Engineer: The site on this Acetobacteraceae phage protein mixes greasy side chains with acids, bases and exposed backbone. An antibody has to cover the nonpolar parts while compensating the polar groups for the water they lose.

The target sequence is: MSYRTDRRRRQINAKGRPMQLMRPDKSASVTVTAYAPPPQAITLEDGVSVAPFAAQIAATDTAAASYTPARGDWLMDNGRRYTVTDAVPVYDGPALSGWSLIAKGVNNDVTSGLG

The starting Fv is: VH: QVHLVQSGAEVKKPGASVKVSCKASGYPFTKAVIHWVRQAPGQRLEWMGWINADNGNTRYSQKFQDRVTITRDTSASTAYMELSSLRSEDTAVYYCALTPLITDVPTLKIWGQGTMVTVSS VL: DIVMTQSPDSLAVSLGERATINCKSSQNLLHSKLGQNFLAWYQQKPGQPPKLLFYWASFRASGVPDRFSGSGSGTDFTLTISSLQAEDVAVYYCHQRYSSPYTFGGGTKVEIK

Predicted complex (target, then binder):
């Protein structure tokens, strides 16, 4: 475990919160500590606001469960479900130190009728 | 369920105007952008414009800018599209479609049933 | 205006075979801050409004069967039906909402051979 991997883990633990990362068929899951700052909304020309959800997780959480994050995974944050759109491995030299997850909400309460 | 219900079919003469309505239910109307899209028989879909139902702002395709007016009535949860100086080429099905103002799916997901407008002499 | 060019204009595919529809945009549809392509796919059957199949190029809309897949980025996009079914006979449109006017492709008519 490199110095940068340990530092990433400590930073995530200091600012993060528990989330569950899982396959959509529920065949596998792992609880991770994820650092997910409030997303910056992007306002489109018609006034539509889109806010991508981003989370940083340490490799130690996923490695301990033999879980490899993947596109299409569900990320559960306090009852809200997000679908992972990109799972980017973060390396410290040759060692995997963590994952950068980009995700989006499937349906939030105000848009649930959109299906 | 979110539904968009449009007014009925119209038959118009060249030079007239048509006003198609689009009523939203099952979703807060002011939390939406309403788009208008038409389709002439056998042709591709053609975007005409949008209205932000919250603030009333509009944007029109340059092709229709001189002839189209999109409005809304927030108390009726209804958007309107008016096309003036009708020509036979304006014969088409006119659709409304809804995009929520806060969404992870910024596309035209909910569509009205369409309104056939026939322009003939 | 962003021109959306679909190919082929029509294709006939035997039941159970793969159908591949291509869409090219005249401009890059990848939004740098969102990291997503503002490209959608619609299915339209006669007498019906369009039905959303994919948004952000590759994200399946609710209720869309697994045999459909969307892929591509930037200017080149593909809709694939891995095993064509009778109910998949329709016209398919790509659509961009990257910038106004929000244009559609010319459509690809899929028929059973």

Numbering runs sequentially along each chain. H: and L: mark the heavy and light chains, and unprefixed residues are the target's. What holds the pair together?

Analyst: Every structure and binding change here is a model's prediction, not an observation. The target's strand and loop from I42 to P52 lie against both chains. H:R59 and L:R97 form salt bridges with E45 and D46, while H:L101 and H:T103 make backbone hydrogen bonds with S49.

Engineer: Take H:P100->L/H:D104->G, both in CDR-H3. The proline grazes V48 and T111, and the aspartate rests on G105 and hydrogen-bonds to its backbone. Does this mutant tend to improve or spoil binding?

Analyst: It tends to spoil predicted binding, and no reliable pose emerges. Losing proline and gaining glycine could both loosen the loop, but their effects can't be separated.

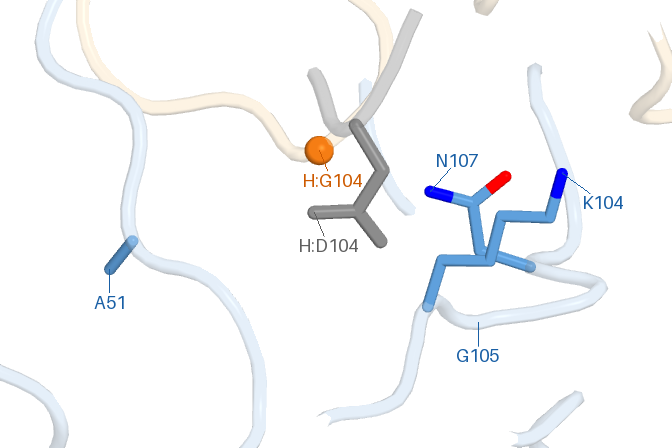
H:D104->G near K104 and G105, with the old side chain gray, the new one orange and target residues blue. Throughout, dashed lines are the polar contacts of just the one model drawn; the discussion ignores those that don't recur across predictions.

Engineer: Would H:D104->E alone, changing that same partner of G105, help or hurt?

Analyst: Hurt, the model predicts, and again it can't place the antibody with confidence. Glutamate keeps the charge but adds a methylene, so the position probably depends on aspartate's particular reach.

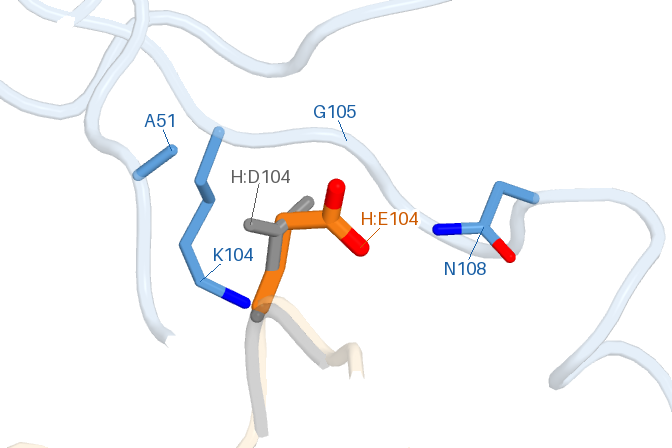
H:D104->E laid onto the earlier design's pose, near K104, G105 and N108.

Engineer: H:D104->S/L:L34->F alters the G105 contact along with a CDR-L1 leucine lying against I42, V50 and P52. Explain briefly how it changes binding.

Analyst: It erodes predicted binding and leaves the pose uncertain. Serine lacks the carboxylate, and phenylalanine may crowd the nonpolar patch. Either could be responsible.

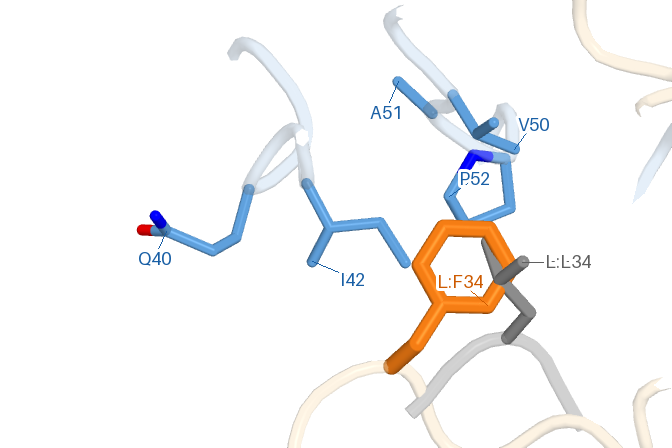
L:L34->F near I42, V50 and P52.

Engineer: In L:Q36->E/L:Y98->L, the CDR-L1 glutamine only brushes T85, and the CDR-L3 tyrosine has no lasting target contact. Is binding enhanced?

Analyst: Yes, enhanced in the prediction, and this becomes the best design so far. L:E36 forms salt bridges with R71 and K104 and packs against T85 and K104, while L:L98 stays out of contact. H:Y27 picks up T111, L:F59 trades K104 for R71, and L:R97 lets go of L44. An acid between basic residues is the likely explanation, though this pair doesn't isolate it.

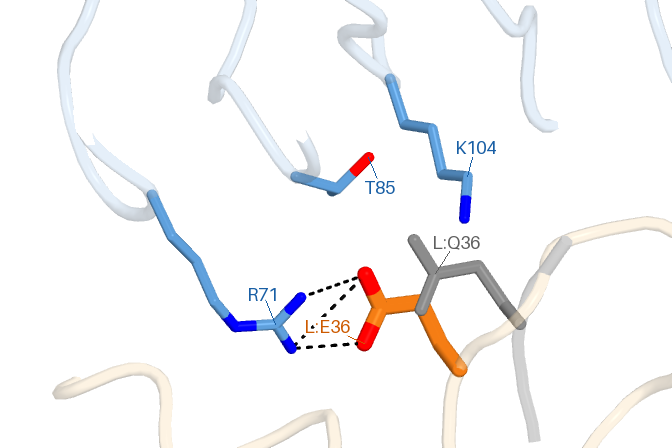
L:Q36->E with R71, T85 and K104.

Engineer: From that design, describe the change in predicted affinity with L:F59->L/L:Y102->F. The CDR-L2 phenylalanine covers R71, T83 and T85, and the CDR-L3 tyrosine lies against E45 and hydrogen-bonds to it.

Analyst: Predicted affinity rises, so both substitutions join the best design so far. L:L59 touches only R71, and L:F102 keeps the packing on E45 without the hydrogen bond. Those losses don't explain a gain, but the surroundings adjust. L:E36 adds a hydrogen bond to T85 while giving up packing on K104, H:I102 reaches N107, and H:D104 moves its packing from G105 to V106. The smaller leucine may let this region settle, though neither substitution can be credited alone.

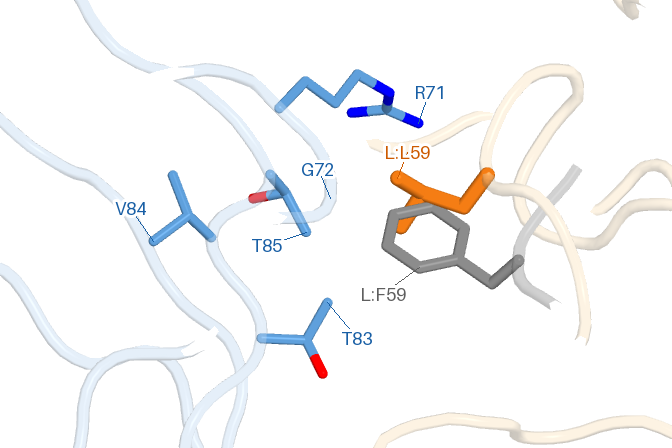
L:F59->L near R71, T83 and T85.

Engineer: H:T99 in CDR-H3 sits against V48. Does H:T99->I tend to improve or spoil binding?

Analyst: It seems to do neither in the model, and threonine stays. Isoleucine also packs on V48, so either beta-branched side chain appears to serve. Elsewhere, gains such as a hydrogen bond from H:H35 to D46 may offset losses such as H:V33 leaving V48.

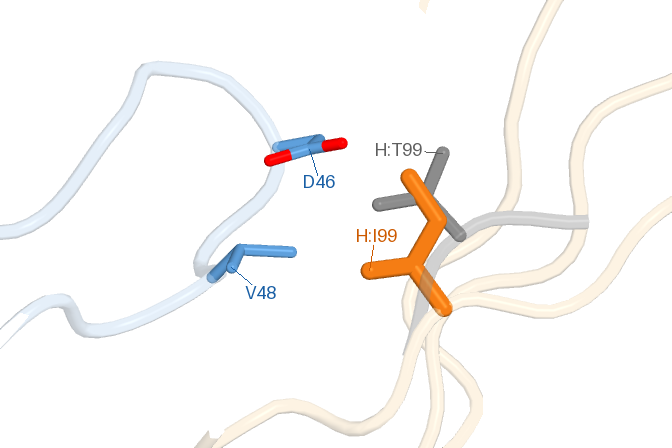
H:T99->I beside D46 and V48.

Engineer: Would H:L101->R/L:F102->L help or hurt? The heavy-chain leucine packs on G47 and pairs its backbone with S49, and the light-chain phenylalanine lies against E45.

Analyst: Hurt, and badly, by prediction. The pose shifts. H:R101 keeps the backbone bond but loses G47, and L:L102 touches D46 in place of E45. A long, charged arginine may be a poor cover for glycine, and leucine lacks the ring's broad face. The blame could lie with either.

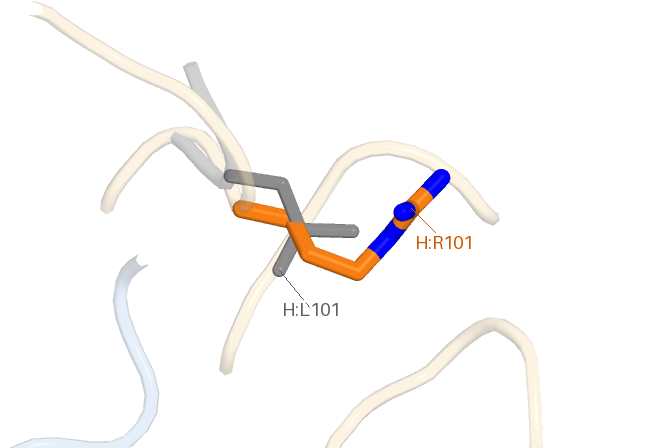
H:L101->R with the old binder laid onto the new pose, and no target residue close enough to draw.

Engineer: H:P100 now nestles against T111 and L114, and L:S58 in CDR-L2 hydrogen-bonds to R71. Explain briefly what H:P100->F/L:S58->Q does.

Analyst: It erodes modelled binding. H:F100 contacts V110 instead, and L:Q58 scarcely reaches R71. Both original side chains are compact, and the larger ones plausibly can't reproduce their geometry, though their separate costs are unknown.

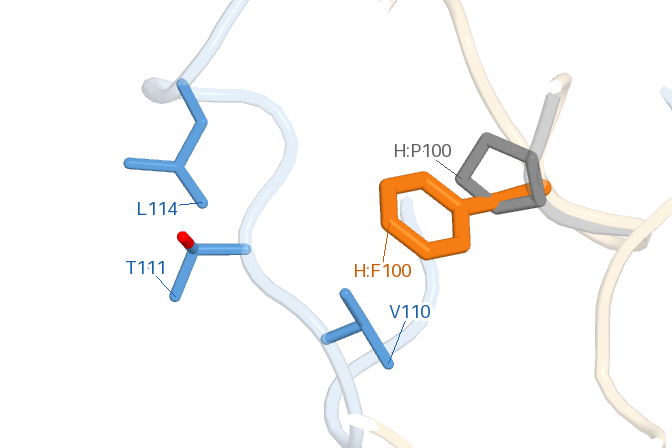
H:P100->F near V110, T111 and L114.

Engineer: In the best design so far, H:D104 has a salt bridge with R81, a hydrogen bond to T83, and packing against T83, K104 and V106. The framework residue L:Y55 just skims T83. Is binding enhanced by H:D104->T/L:Y55->Q?

Analyst: No, it is predicted to be greatly diminished, with no dependable pose. Threonine can't supply the charge that pairs with R81, which fits the earlier results at H:D104. Losing the tyrosine may contribute too.

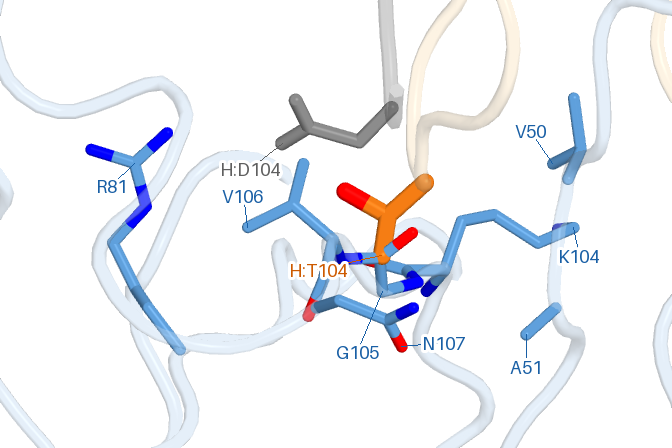
H:D104->T laid onto the earlier design's pose, near R81, K104, G105 and V106.

Engineer: L:K33 in CDR-L1 leans on I42. Describe the change in predicted affinity with L:K33->G.

Analyst: Predicted affinity holds steady, and lysine is retained. Glycine hardly touches I42, so that contact seems to be worth little, perhaps because neighboring L:L34 also covers I42.

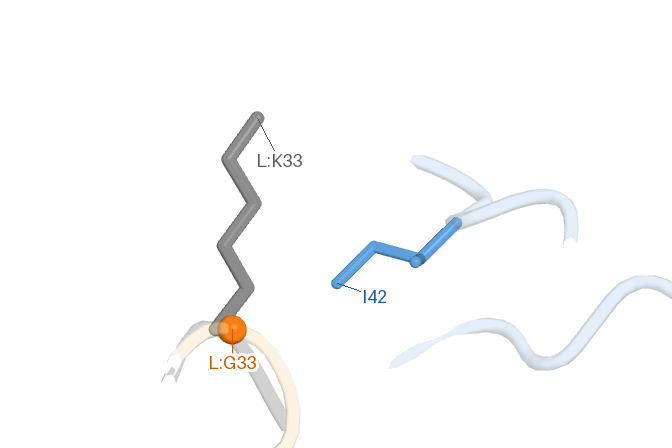
L:K33->G beside I42.

Engineer: L:Y55->S/L:F102->L replaces the ring that skims T83 and the ring against E45. Does it tend to improve or spoil binding?

Analyst: It spoils predicted binding severely, and the model finds no convincing pose. L:F102->L has now appeared in two strongly unfavorable mutants, as has the loss of L:Y55, though never alone. Given its faint target contact, the tyrosine may matter by supporting the antibody's own loops.

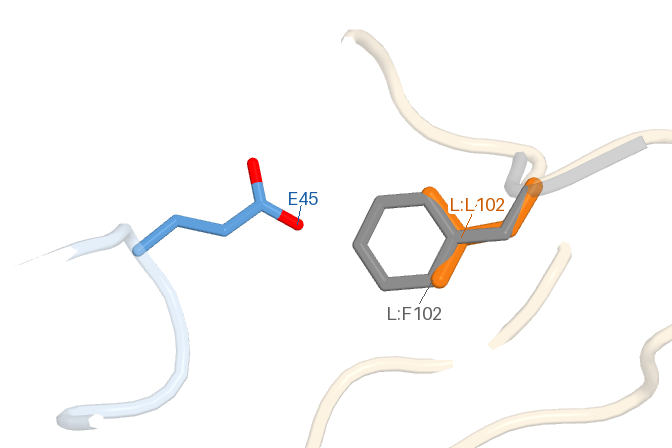
L:F102->L laid onto the earlier design's pose, beside E45.

Engineer: Would H:D104->E/L:E36->F help or hurt? The aspartate pairs with R81 and T83, while the glutamate bridges R71 and K104 and hydrogen-bonds to T85.

Analyst: The prediction is that it hurts a great deal, with a shifted pose. H:E104 hydrogen-bonds to N108 and leaves the aspartate's partners behind. L:F36 packs against the target's P52, T85, I102 and K104, but can't form salt bridges. The loss of charge pairing at both positions probably outweighs the new packing.

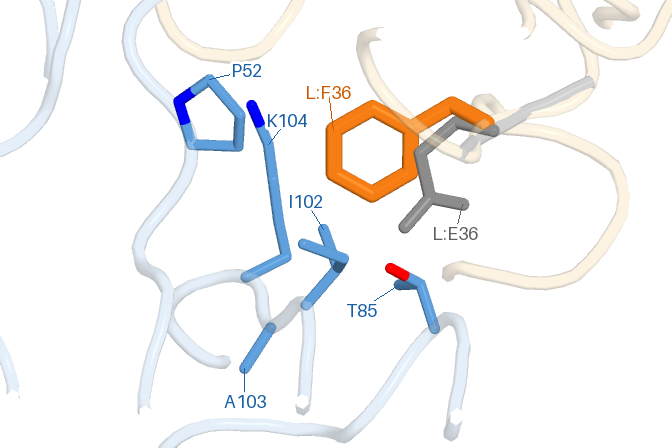
L:E36->F with the old binder laid onto the new pose, near the target's P52, T85, I102 and K104.

Engineer: H:K109 in CDR-H3 hydrogen-bonds to the backbone of L114, and L:E36 holds R71, K104 and T85. Explain briefly how H:K109->T/L:E36->Q changes binding.

Analyst: It erodes predicted binding sharply, and the pose moves. The shorter H:T109 merely grazes V110. L:Q36 keeps the hydrogen bond to T85 and packs on K104, but the salt bridges are gone. Glutamine is nearly glutamate's shape, which points to charge, although the lysine's loss may share the blame.

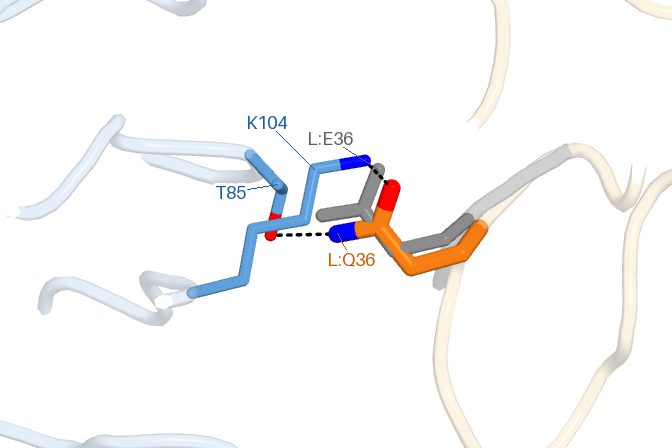
L:E36->Q with the old binder laid onto the new pose, near T85 and K104.

Engineer: Is binding enhanced by L:E36->F alone, at that same position among R71, K104 and T85?

Analyst: No, strongly diminished in the model. The ring packs on P52, T85 and K104, but the pose shifts and H:D104 loses T83 and V106. Replacing this glutamate is therefore enough for a large predicted loss. Together with the glutamine results, that suggests this basic patch needs a negative charge more than extra nonpolar surface.

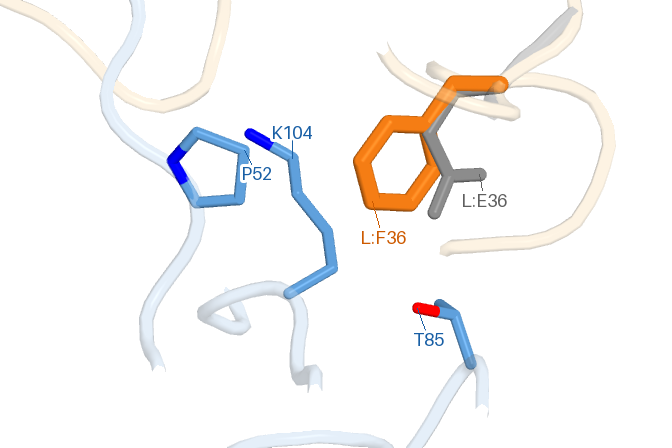
L:E36->F with the old binder laid onto the new pose, near P52, T85 and K104.

Engineer: H:I102 in CDR-H3 rests against N107. Describe the change in predicted affinity with H:I102->E.

Analyst: Predicted affinity rises, and the substitution is carried forward. Glutamate packs on N107 just as isoleucine does, so the contacts don't account for the gain. A polar side chain may simply be more comfortable beside an asparagine in a loop.

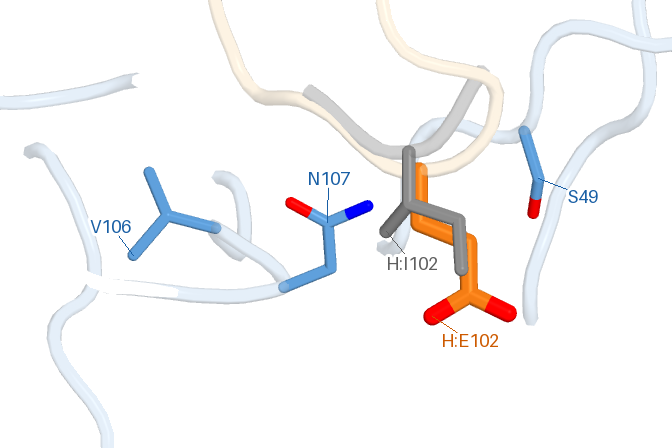
H:I102->E near S49, V106 and N107.

Engineer: Which design comes out best overall?

Analyst: That one, carrying H:I102->E/L:Q36->E/L:F59->L/L:Y98->L/L:Y102->F. It is predicted to bind far better than the start, though confidence in its interface is only moderate.

Its sequence is: VH: QVHLVQSGAEVKKPGASVKVSCKASGYPFTKAVIHWVRQAPGQRLEWMGWINADNGNTRYSQKFQDRVTITRDTSASTAYMELSSLRSEDTAVYYCALTPLETDVPTLKIWGQGTMVTVSS VL: DIVMTQSPDSLAVSLGERATINCKSSQNLLHSKLGENFLAWYQQKPGQPPKLLFYWASLRASGVPDRFSGSGSGTDFTLTISSLQAEDVAVYYCHQRLSSPFTFGGGTKVEIK

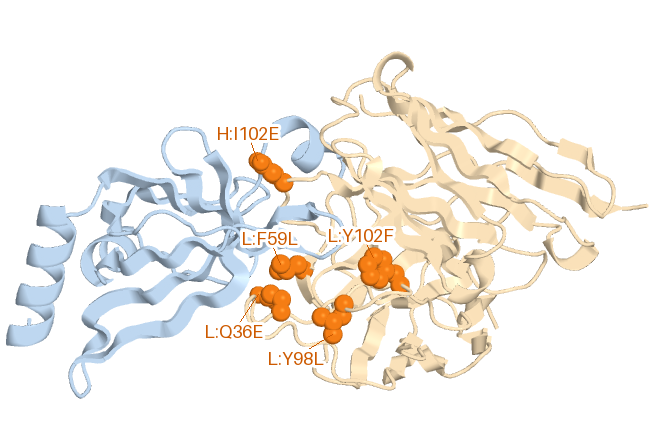
The whole final complex, with the target pale blue, the binder pale orange and side chains that differ from the start as orange spheres.

Engineer: So what does this target want from a binder?

Analyst: The predictions favor well-placed acids facing its basic residues: glutamate at L:36 for R71 and K104, and aspartate at H:104 for R81 and T83. They also prefer glutamate to isoleucine at H:102, beside N107. On the acidic loop, the best model keeps H:R59 on E45 and L:R97 on D46, though neither is varied.

That model also pairs the backbones of H:L101 and H:T103 with S49 and covers I42, V50 and P52 with L:L34. On evidence from paired substitutions only, the predictions favor keeping leucine at L:34 and H:101, aromatic rings at L:102 and L:55, compact H:P100 and L:S58, and the long H:K109 near L114. There is some latitude at H:99 and L:33. Above all, they argue against removing the charge at L:36, even for more packing, and against lengthening or neutralizing the aspartate at H:104.